# Side-chain recognition at a transposase–minibinder interface

The target is a transposase IS200-like domain-containing protein.

Target sequence: MRKNNYKLHGYISTNRSKHNLKAHLILVCKYRKKLLVGLLNDEIKAIIDKIANTSDFNIIAMESDIDHLHLMVQYLPKVSITQIIRKIKQITTFRIWQDKRFYHLLCRNFWKEKTFWSDGYFACSVGEATPETIKKYIENQA

Starting minibinder: MARRISPIQFARLMLEVLRAQRRLGYPGIRFELDPAEVIERSLAFFERQLERLEREDERERRR

Modelled complex:
Amino acid sequence: MRKNNYKLHGYISTNRSKHNLKAHLILVCKYRKKLLVGLLNDEIKAIIDKIANTSDFNIIAMESDIDHLHLMVQYLPKVSITQIIRKIKQITTFRIWQDKRFYHLLCRNFWKEKTFWSDGYFACSVGEATPETIKKYIENQA
Amino acid sequence: MARRISPIQFARLMLEVLRAQRRLGYPGIRFELDPAEVIERSLAFFERQLERLEREDERERRR
């Protein structure tokens, strides 16, 4: 079945009043490198704030724990969690590698790669929706 | 401008979310991560954060 109303069965009864979804995201530094400290951590958070200011999602909160970053994001149903994560990863990586304050530190940790984040991530729903409800929502958008 | 929640509100929310993940068997979406390890480390972090933040908040109220 290709119609969207079947894909949103768990949400249909509340669709008109629920345009703000919330998700908890966890991003991890590649190779578990302990790089979310000091000025680099501050700059990554600043870049993420700037991304949100010019994007169709909001950052409700963020906290780092040395090698991983917790984000609480708010977004509309038309916005993909995968696209939010890709945008954050791509722009933060691009910006910090162009920043002369961090270039040599990044080179020491990643040698021939211009990388920063692990390919993986964790995401689950928050607020009114359970993780199972968000899982059904994501599966039904295929 | 996005509406932000305070660090203490975030810690409380994160503990609720992470404990639910543990109870449900870590049904998160992805990948290259051991979800049990990541969730348990995150629980420990936010438990310590919340304890510290609540202590600071109580001290400020008593002034």

Every structure and every effect on binding described here comes from computation rather than experiment.

## The two helices and the N-terminal loop

For binding to the target, the binder change R41T is predicted to be neutral. In helix 2, R41 forms a salt bridge with target D67 but also lies near the positive charge of target R32. Threonine only grazes this patch, so an attraction and a repulsion disappear together and may roughly cancel. The starting design remains the incumbent, the best design so far, on which each mutant is built and against which it is judged.

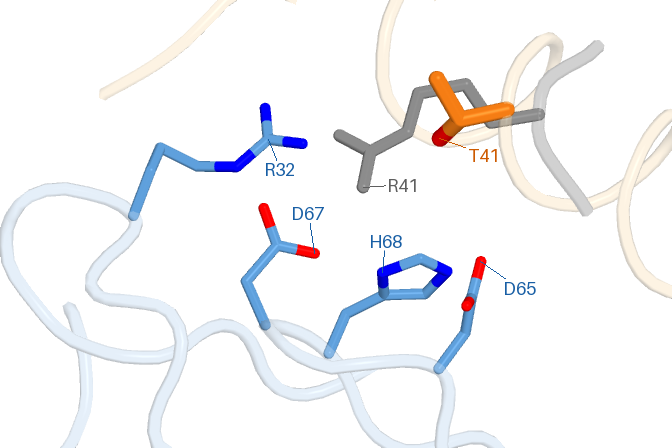
R41T beside target R32, D65, D67 and H68, with the old side chain in gray, the new one in orange and target residues in blue. The close-ups each come from a single predicted structure, whose polar contacts are dashed; the text follows the consensus of the predictions, so the two can differ.

Here is the prediction for F10I with S42N: binding is sharply down. In helix 1, F10 lies against target A61, M62, E63, H70 and M72, while S42 in helix 2 hydrogen-bonds to target H68 and H70. The mutant cannot be placed reliably on the target. Losing the broad aromatic ring or lengthening the small polar side chain could each be responsible, and neither change is kept.

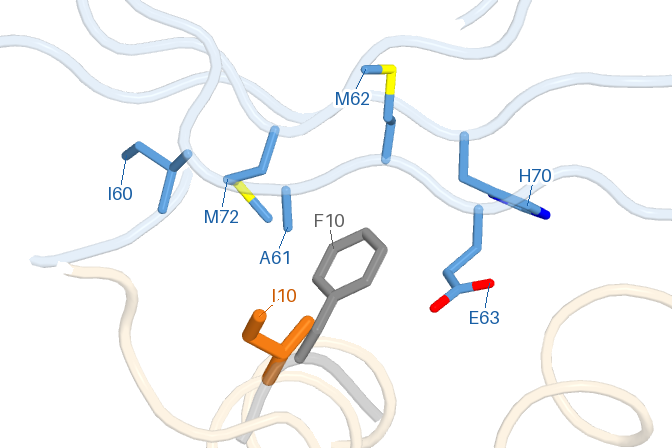
F10I laid onto the earlier pose, among target A61, M62, E63, H70 and M72.

When introduced into this binder, R3Y and I39Y improve predicted binding. In the N-terminal loop, R3 only brushes target I60, whereas tyrosine rests on target H9 and G10. In helix 2, Y39 keeps the contact that isoleucine makes with target F122. The binder also shifts, bringing its R30 and V38 onto that same ring and breaking the hydrogen bond from its S42 to target H70. Added packing may explain the gain, though neither tyrosine can be credited alone. This mutant becomes the incumbent.

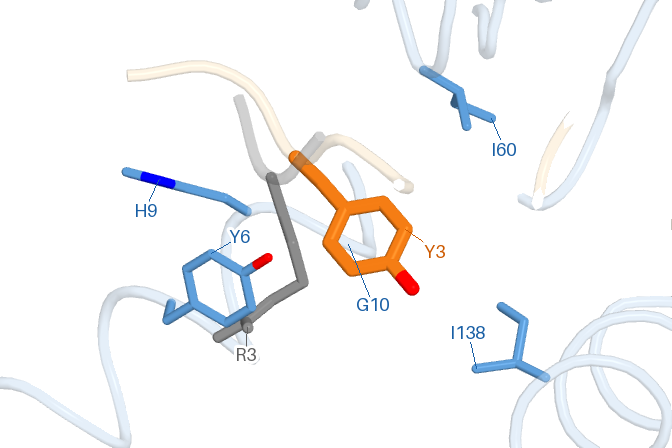
R3Y near target Y6, H9, G10 and I60, with the old binder laid onto the new pose.

## The binder's arginines and position 13

With R30M and R41L, the binder is expected to bind less tightly. Position 30, in the loop connecting the helices, lies against target F122 as either arginine or methionine. Leucine at binder position 41 removes a repulsion with target R32 but scarcely reaches that residue. These contacts do not explain the decline, and both arginines stay.

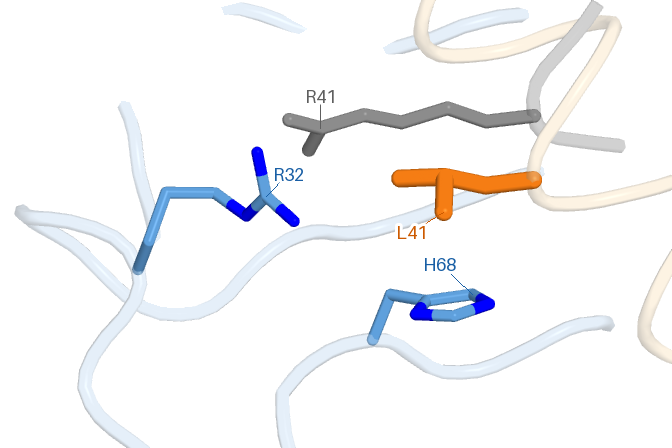
R41L beside target R32 and H68.

With L13F, R30E and R48G, the model suggests that the binder may well hold the target less avidly. In helix 1, F13 adds target M72 and V126 to the contact that leucine makes with target I134. However, binder E30 leaves target F122, and G48 in helix 2 gives up a salt bridge with target D65. Those losses, perhaps with glycine's tendency to loosen a helix, may outweigh any benefit from the ring. The incumbent stands.

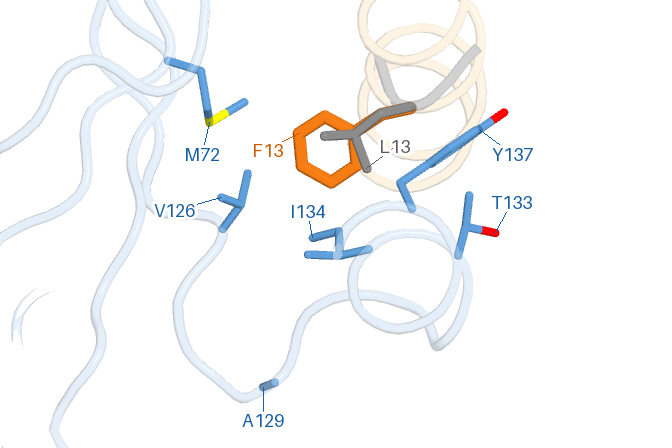
L13F among target M72, V126, I134 and Y137.

For binding to the target, L13E is computed to be detrimental. Leucine meets target I134, a match of two nonpolar side chains, while glutamate only skims target H24 and M72. The pose shifts, and binder I29 and F31 lose their backbone hydrogen bonds to target A123 and Y121. The cost may therefore lie in the displaced connecting loop more than at position 13 itself. Leucine is retained.

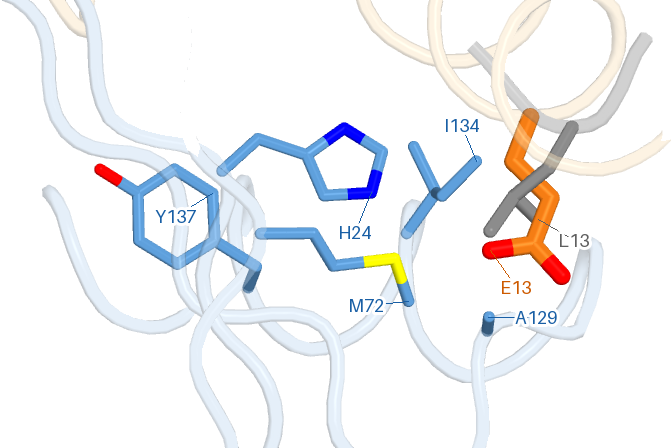
L13E with target H24, M72, I134 and Y137.

## The N-terminal and connecting loops

For Y3Q, R4M and F46H together, the prediction is that binding falls steeply. In the incumbent, Y3 rests on target H9 and G10, and F46 in helix 2 on target H70. Binder R4 forms a salt bridge with target D49, hydrogen-bonds to the backbone of target I59 and lies along target I59 and I60. Methionine could mimic that packing but not the polar bonds. The mutant has no dependable pose, so the blame cannot be divided, and all three changes are dropped.

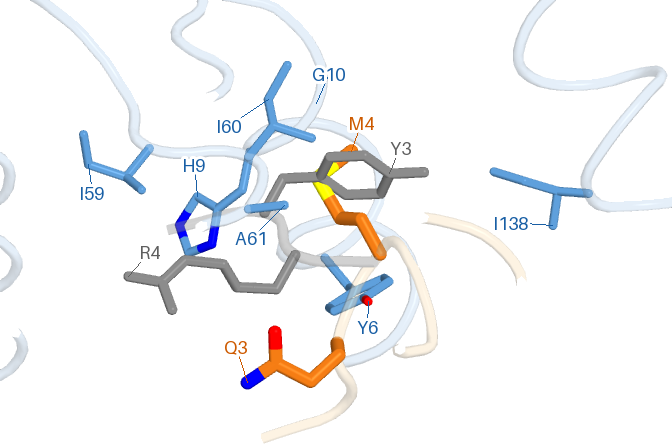
Y3Q and R4M laid onto the earlier pose, near target H9, G10, I59 and I60.

Introduced together, Y3T, F31G and E32D improve modelled binding. Binder T3 gives up target H9 and G10, and G31 loses both the packing and the backbone hydrogen bond of F31 with target Y121. In exchange, binder R30 takes over the backbone pairing with Y121, and G28 replaces I29 as the backbone partner of target A123. Where binder E32 sits near the like charge of target D119, the shorter aspartate hydrogen-bonds to target S118 and the backbone of G120. A flexible glycine and a shorter acid plausibly let the loop fit the target strand better, although no change is isolated. This mutant becomes the incumbent.

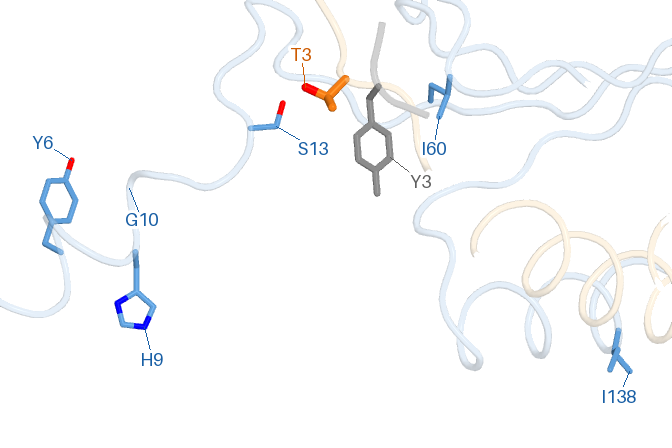
Y3T near target Y6, H9, G10 and I60.

With R30D, the binder is expected to bind much less tightly. Aspartate preserves both the backbone hydrogen bond and the packing with target Y121, so the local contacts do not account for the drop. Farther away, binder V17 loses target I134, and binder Q49 loses a hydrogen bond to target E63. Arginine's positive charge may suit a loop that runs near target D119, and it is kept.

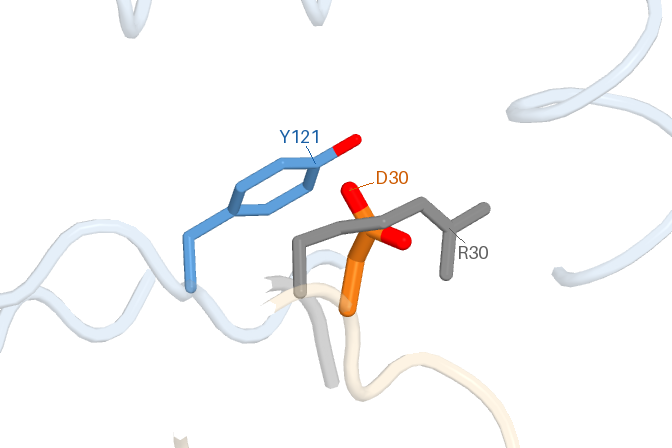
R30D against target Y121.

## Helix 2 and the acidic patch

For binding to the target, the pair R41H and F45S is predicted to be neutral. In this incumbent, R41 forms salt bridges with target D65 and D67, and F45 covers target E63, S64, D65 and H70. In the mutant, histidine hydrogen-bonds to D67 and serine to D65, and the repulsion with target R32 is gone. This polar surface seems to accept hydrogen bonds in place of charge pairing and aromatic cover. With no net gain, the incumbent stays.

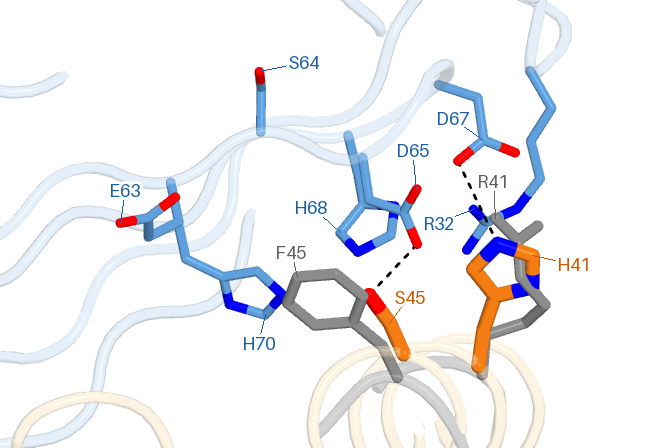
R41H and F45S facing target R32, E63, D65, D67, H68 and H70.

Here is the computed call for R41K, F46E and Q49M: binding is far down. Binder K41 keeps the salt bridge with target D65 but not with D67. Binder position 46 trades packing on target H70 for a hydrogen bond and packing with target H24, and position 49 trades its hydrogen bond to target E63 for contact with A61. The pose shifts, and binder R4 loses its hold on target D49 and I59. A new carboxylate near an already acidic surface is one plausible cause. None of the changes is carried forward.

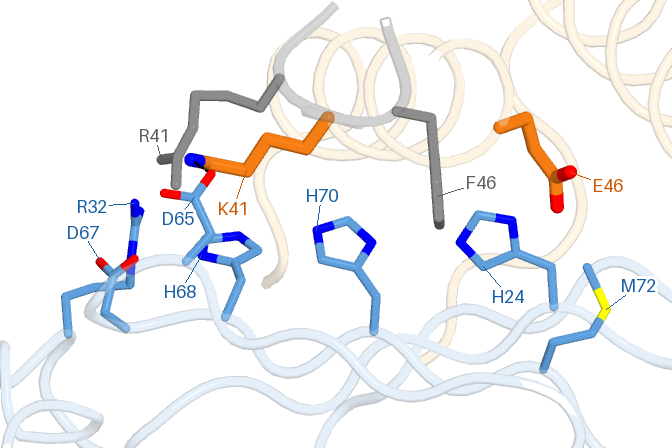
R41K and F46E with target H24, D65, D67, H68 and H70.

## Helix 1 against the target's strands

When introduced into this binder, V17F and G28S severely impair predicted binding. V17 in helix 1 touches target I134, whereas the bulkier phenylalanine meets target F122 and C124, and binder Q21 loses its contact with C124. In the connecting loop, S28 lacks the backbone hydrogen bond that glycine makes to target A123. The ring may crowd the interface, or the loop may need a conformation that favors glycine. The incumbent is unchanged.

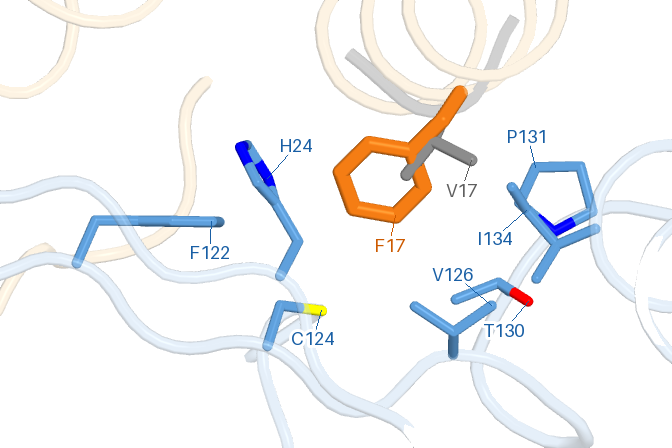
V17F among target F122, C124, V126 and I134.

With F10W, the binder is expected to bind more tightly. Tryptophan keeps phenylalanine's contacts with target A61, E63, H70 and M72, extends to target M62 and H24, and hydrogen-bonds to H24. An indole offers a wider face and an NH donor, which likely suits a site that mixes nonpolar side chains with histidines. A few contacts lapse elsewhere, including the bond from binder D32 to target S118. The gain belongs to this single change, and the mutant becomes the incumbent.

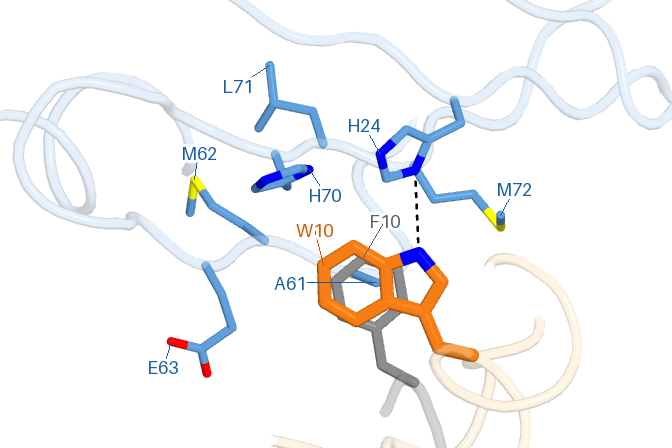
F10W among target H24, A61, M62, E63, H70 and M72.

## The connecting loop and its neighbors in helix 2

With R30F, D32L and V38T, the binder may well bind less avidly, according to the prediction. Binder F30 lies on target F122 and abandons the backbone pairing with target Y121. Binder L32 touches target G120 without aspartate's hydrogen bond, while T38 in helix 2 firms up a marginal contact with target F122. The pose shifts, and binder W10 loses its bond to target H24 and its packing on M62 and H70. Extra packing appears a poor substitute for the hydrogen bonds that align the loop, and the mutant is set aside.

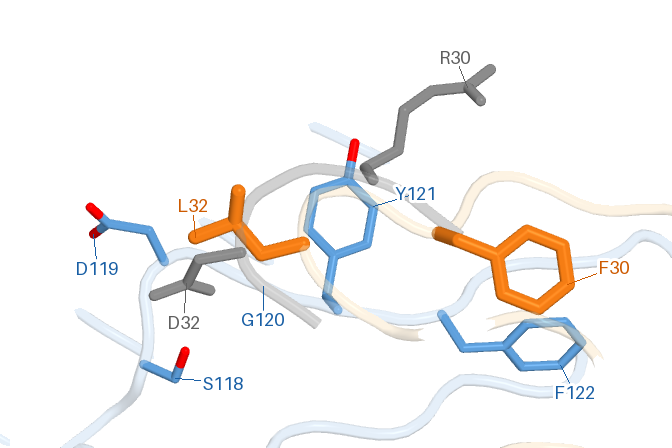
R30F and D32L along target S118, D119, G120, Y121 and F122.

For binding to the target, the combination of R30V, G31L and F45Y is predicted to be strongly detrimental. In the incumbent, R30 pairs with target Y121, G31 just brushes target G120, and F45 covers target E63, D65 and H70. No trustworthy pose emerges for the mutant. Branched side chains might distort the loop, but a cost from the tyrosine hydroxyl cannot be excluded. The incumbent holds.

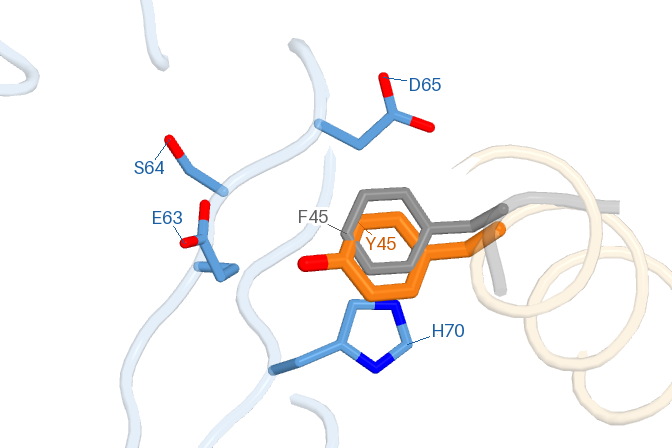
F45Y beside target E63, S64, D65 and H70.

For R30G, D32E and R41S, predicted binding is sharply down. The changes remove the side chain that lies on target Y121, lengthen the acid that bonds to the backbone of target G120, and take away the salt-bridge partner of target D65 and D67. The new contacts are unknown because the complex cannot be modelled with confidence. Since position 41 tolerates threonine and histidine in earlier mutants, suspicion leans toward the loop changes. All three are discarded.

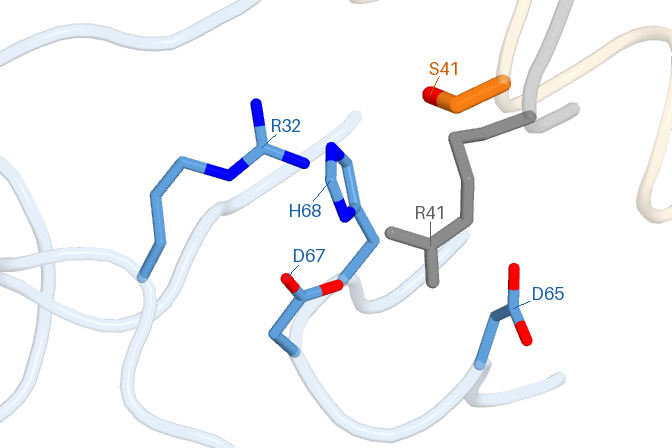
R41S beside target R32, D65, D67 and H68.

Introduced alone, I29E greatly impairs computed binding. Isoleucine lies against target F122, whereas glutamate finds no stable partner. The binder shifts, and its G28 and R30 lose their backbone hydrogen bonds to target A123 and Y121. New contacts with target Y6 do not compensate. The hydrophobic side chain probably pins the loop where its backbone can pair with the target strand, and I29 stays.

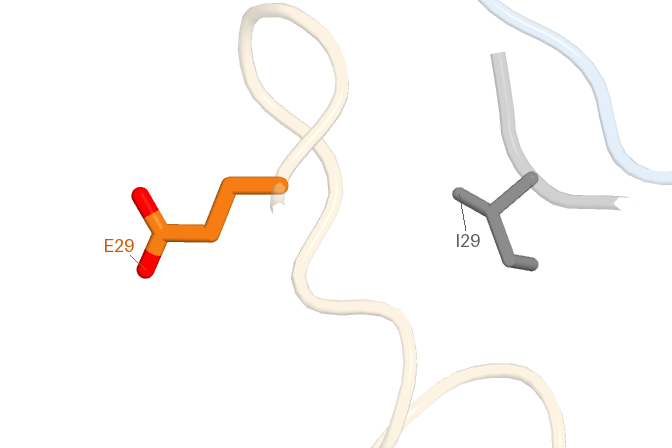
I29E, with the old binder laid onto the new pose and no target residue close enough to be drawn.

## Helix 1 and the target's C-terminal helix

With L13E, now made in the incumbent that carries W10, G31 and D32, the binder is expected to bind about as tightly. Glutamate again forfeits target I134, only grazing target M72 and V126, and binder W10 loses its hydrogen bond to target H24. This time the pose and the loop's backbone pairing survive, which may be why a change that is costly in the earlier background is tolerated here. The incumbent keeps leucine.

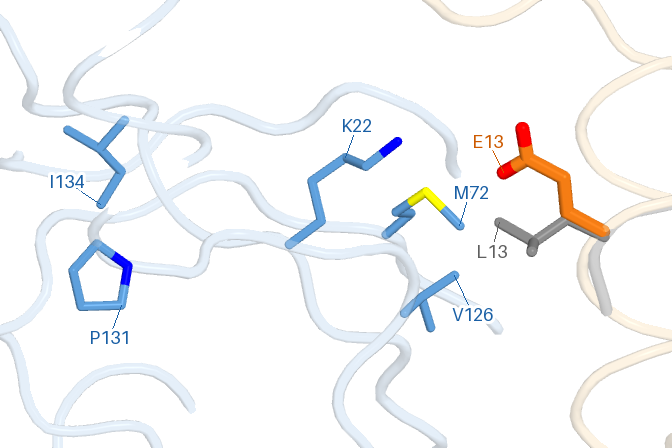
L13E with target K22, M72, V126 and I134.

With M14L and A20M, the modelled binder may well hold the target less avidly. Binder position 14 touches target H24 with either side chain, and M20 adds target K135 to alanine's contact with target I138. Elsewhere, binder W10 loses its hydrogen bond to target H24, and binder R48 its salt bridge with target D65. These indirect losses may contribute, although the preceding mutant sheds the same hydrogen bond without clear cost. Neither change is kept.

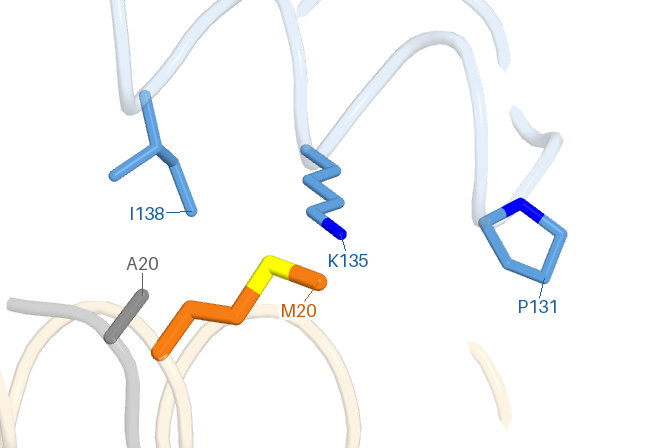
A20M beside target P131, K135 and I138.

## The interface as a whole

The best design overall carries R3T, F10W, F31G, E32D and I39Y relative to the start. It is predicted to bind far better than the starting design, and its interface is modelled with confidence.

Final sequence: MATRISPIQWARLMLEVLRAQRRLGYPGIRGDLDPAEVYERSLAFFERQLERLEREDERERRR

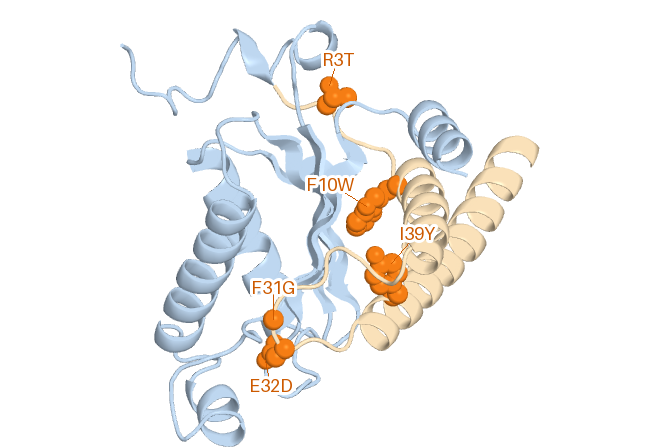
The whole final complex, with the target in pale blue, the binder in pale orange and the side chains that differ from the start as orange spheres.

The predictions favor a large aromatic residue at binder position 10, with tryptophan the best of those tried, spread over target H24, A61, M62, E63, H70 and M72. They also favor a connecting loop whose backbone pairs with target A123 and Y121. That loop does best with glycine at 28, a hydrophobic residue at 29 against target F122, and arginine at 30. Glycine at 31 and aspartate at 32 are supported only as part of a group of changes, as is tyrosine at 39.

Around this core, the favored binder keeps R4 on target I59 and I60, the compact V17 and A20 on target I134 and I138, F46 on target H24 and H70, and R48 paired with target D65. The evidence for these also comes from combined changes. Binder positions 41 and 45 can accept smaller polar side chains, and the need for leucine at 13 depends on the background.

The predictions argue against an acid at binder position 29 or 30. They also disfavor combinations that add bulk at the loop glycines or strip the large hydrophobic ring from position 10 or 46, and new packing that comes at the expense of the loop's backbone hydrogen bonds.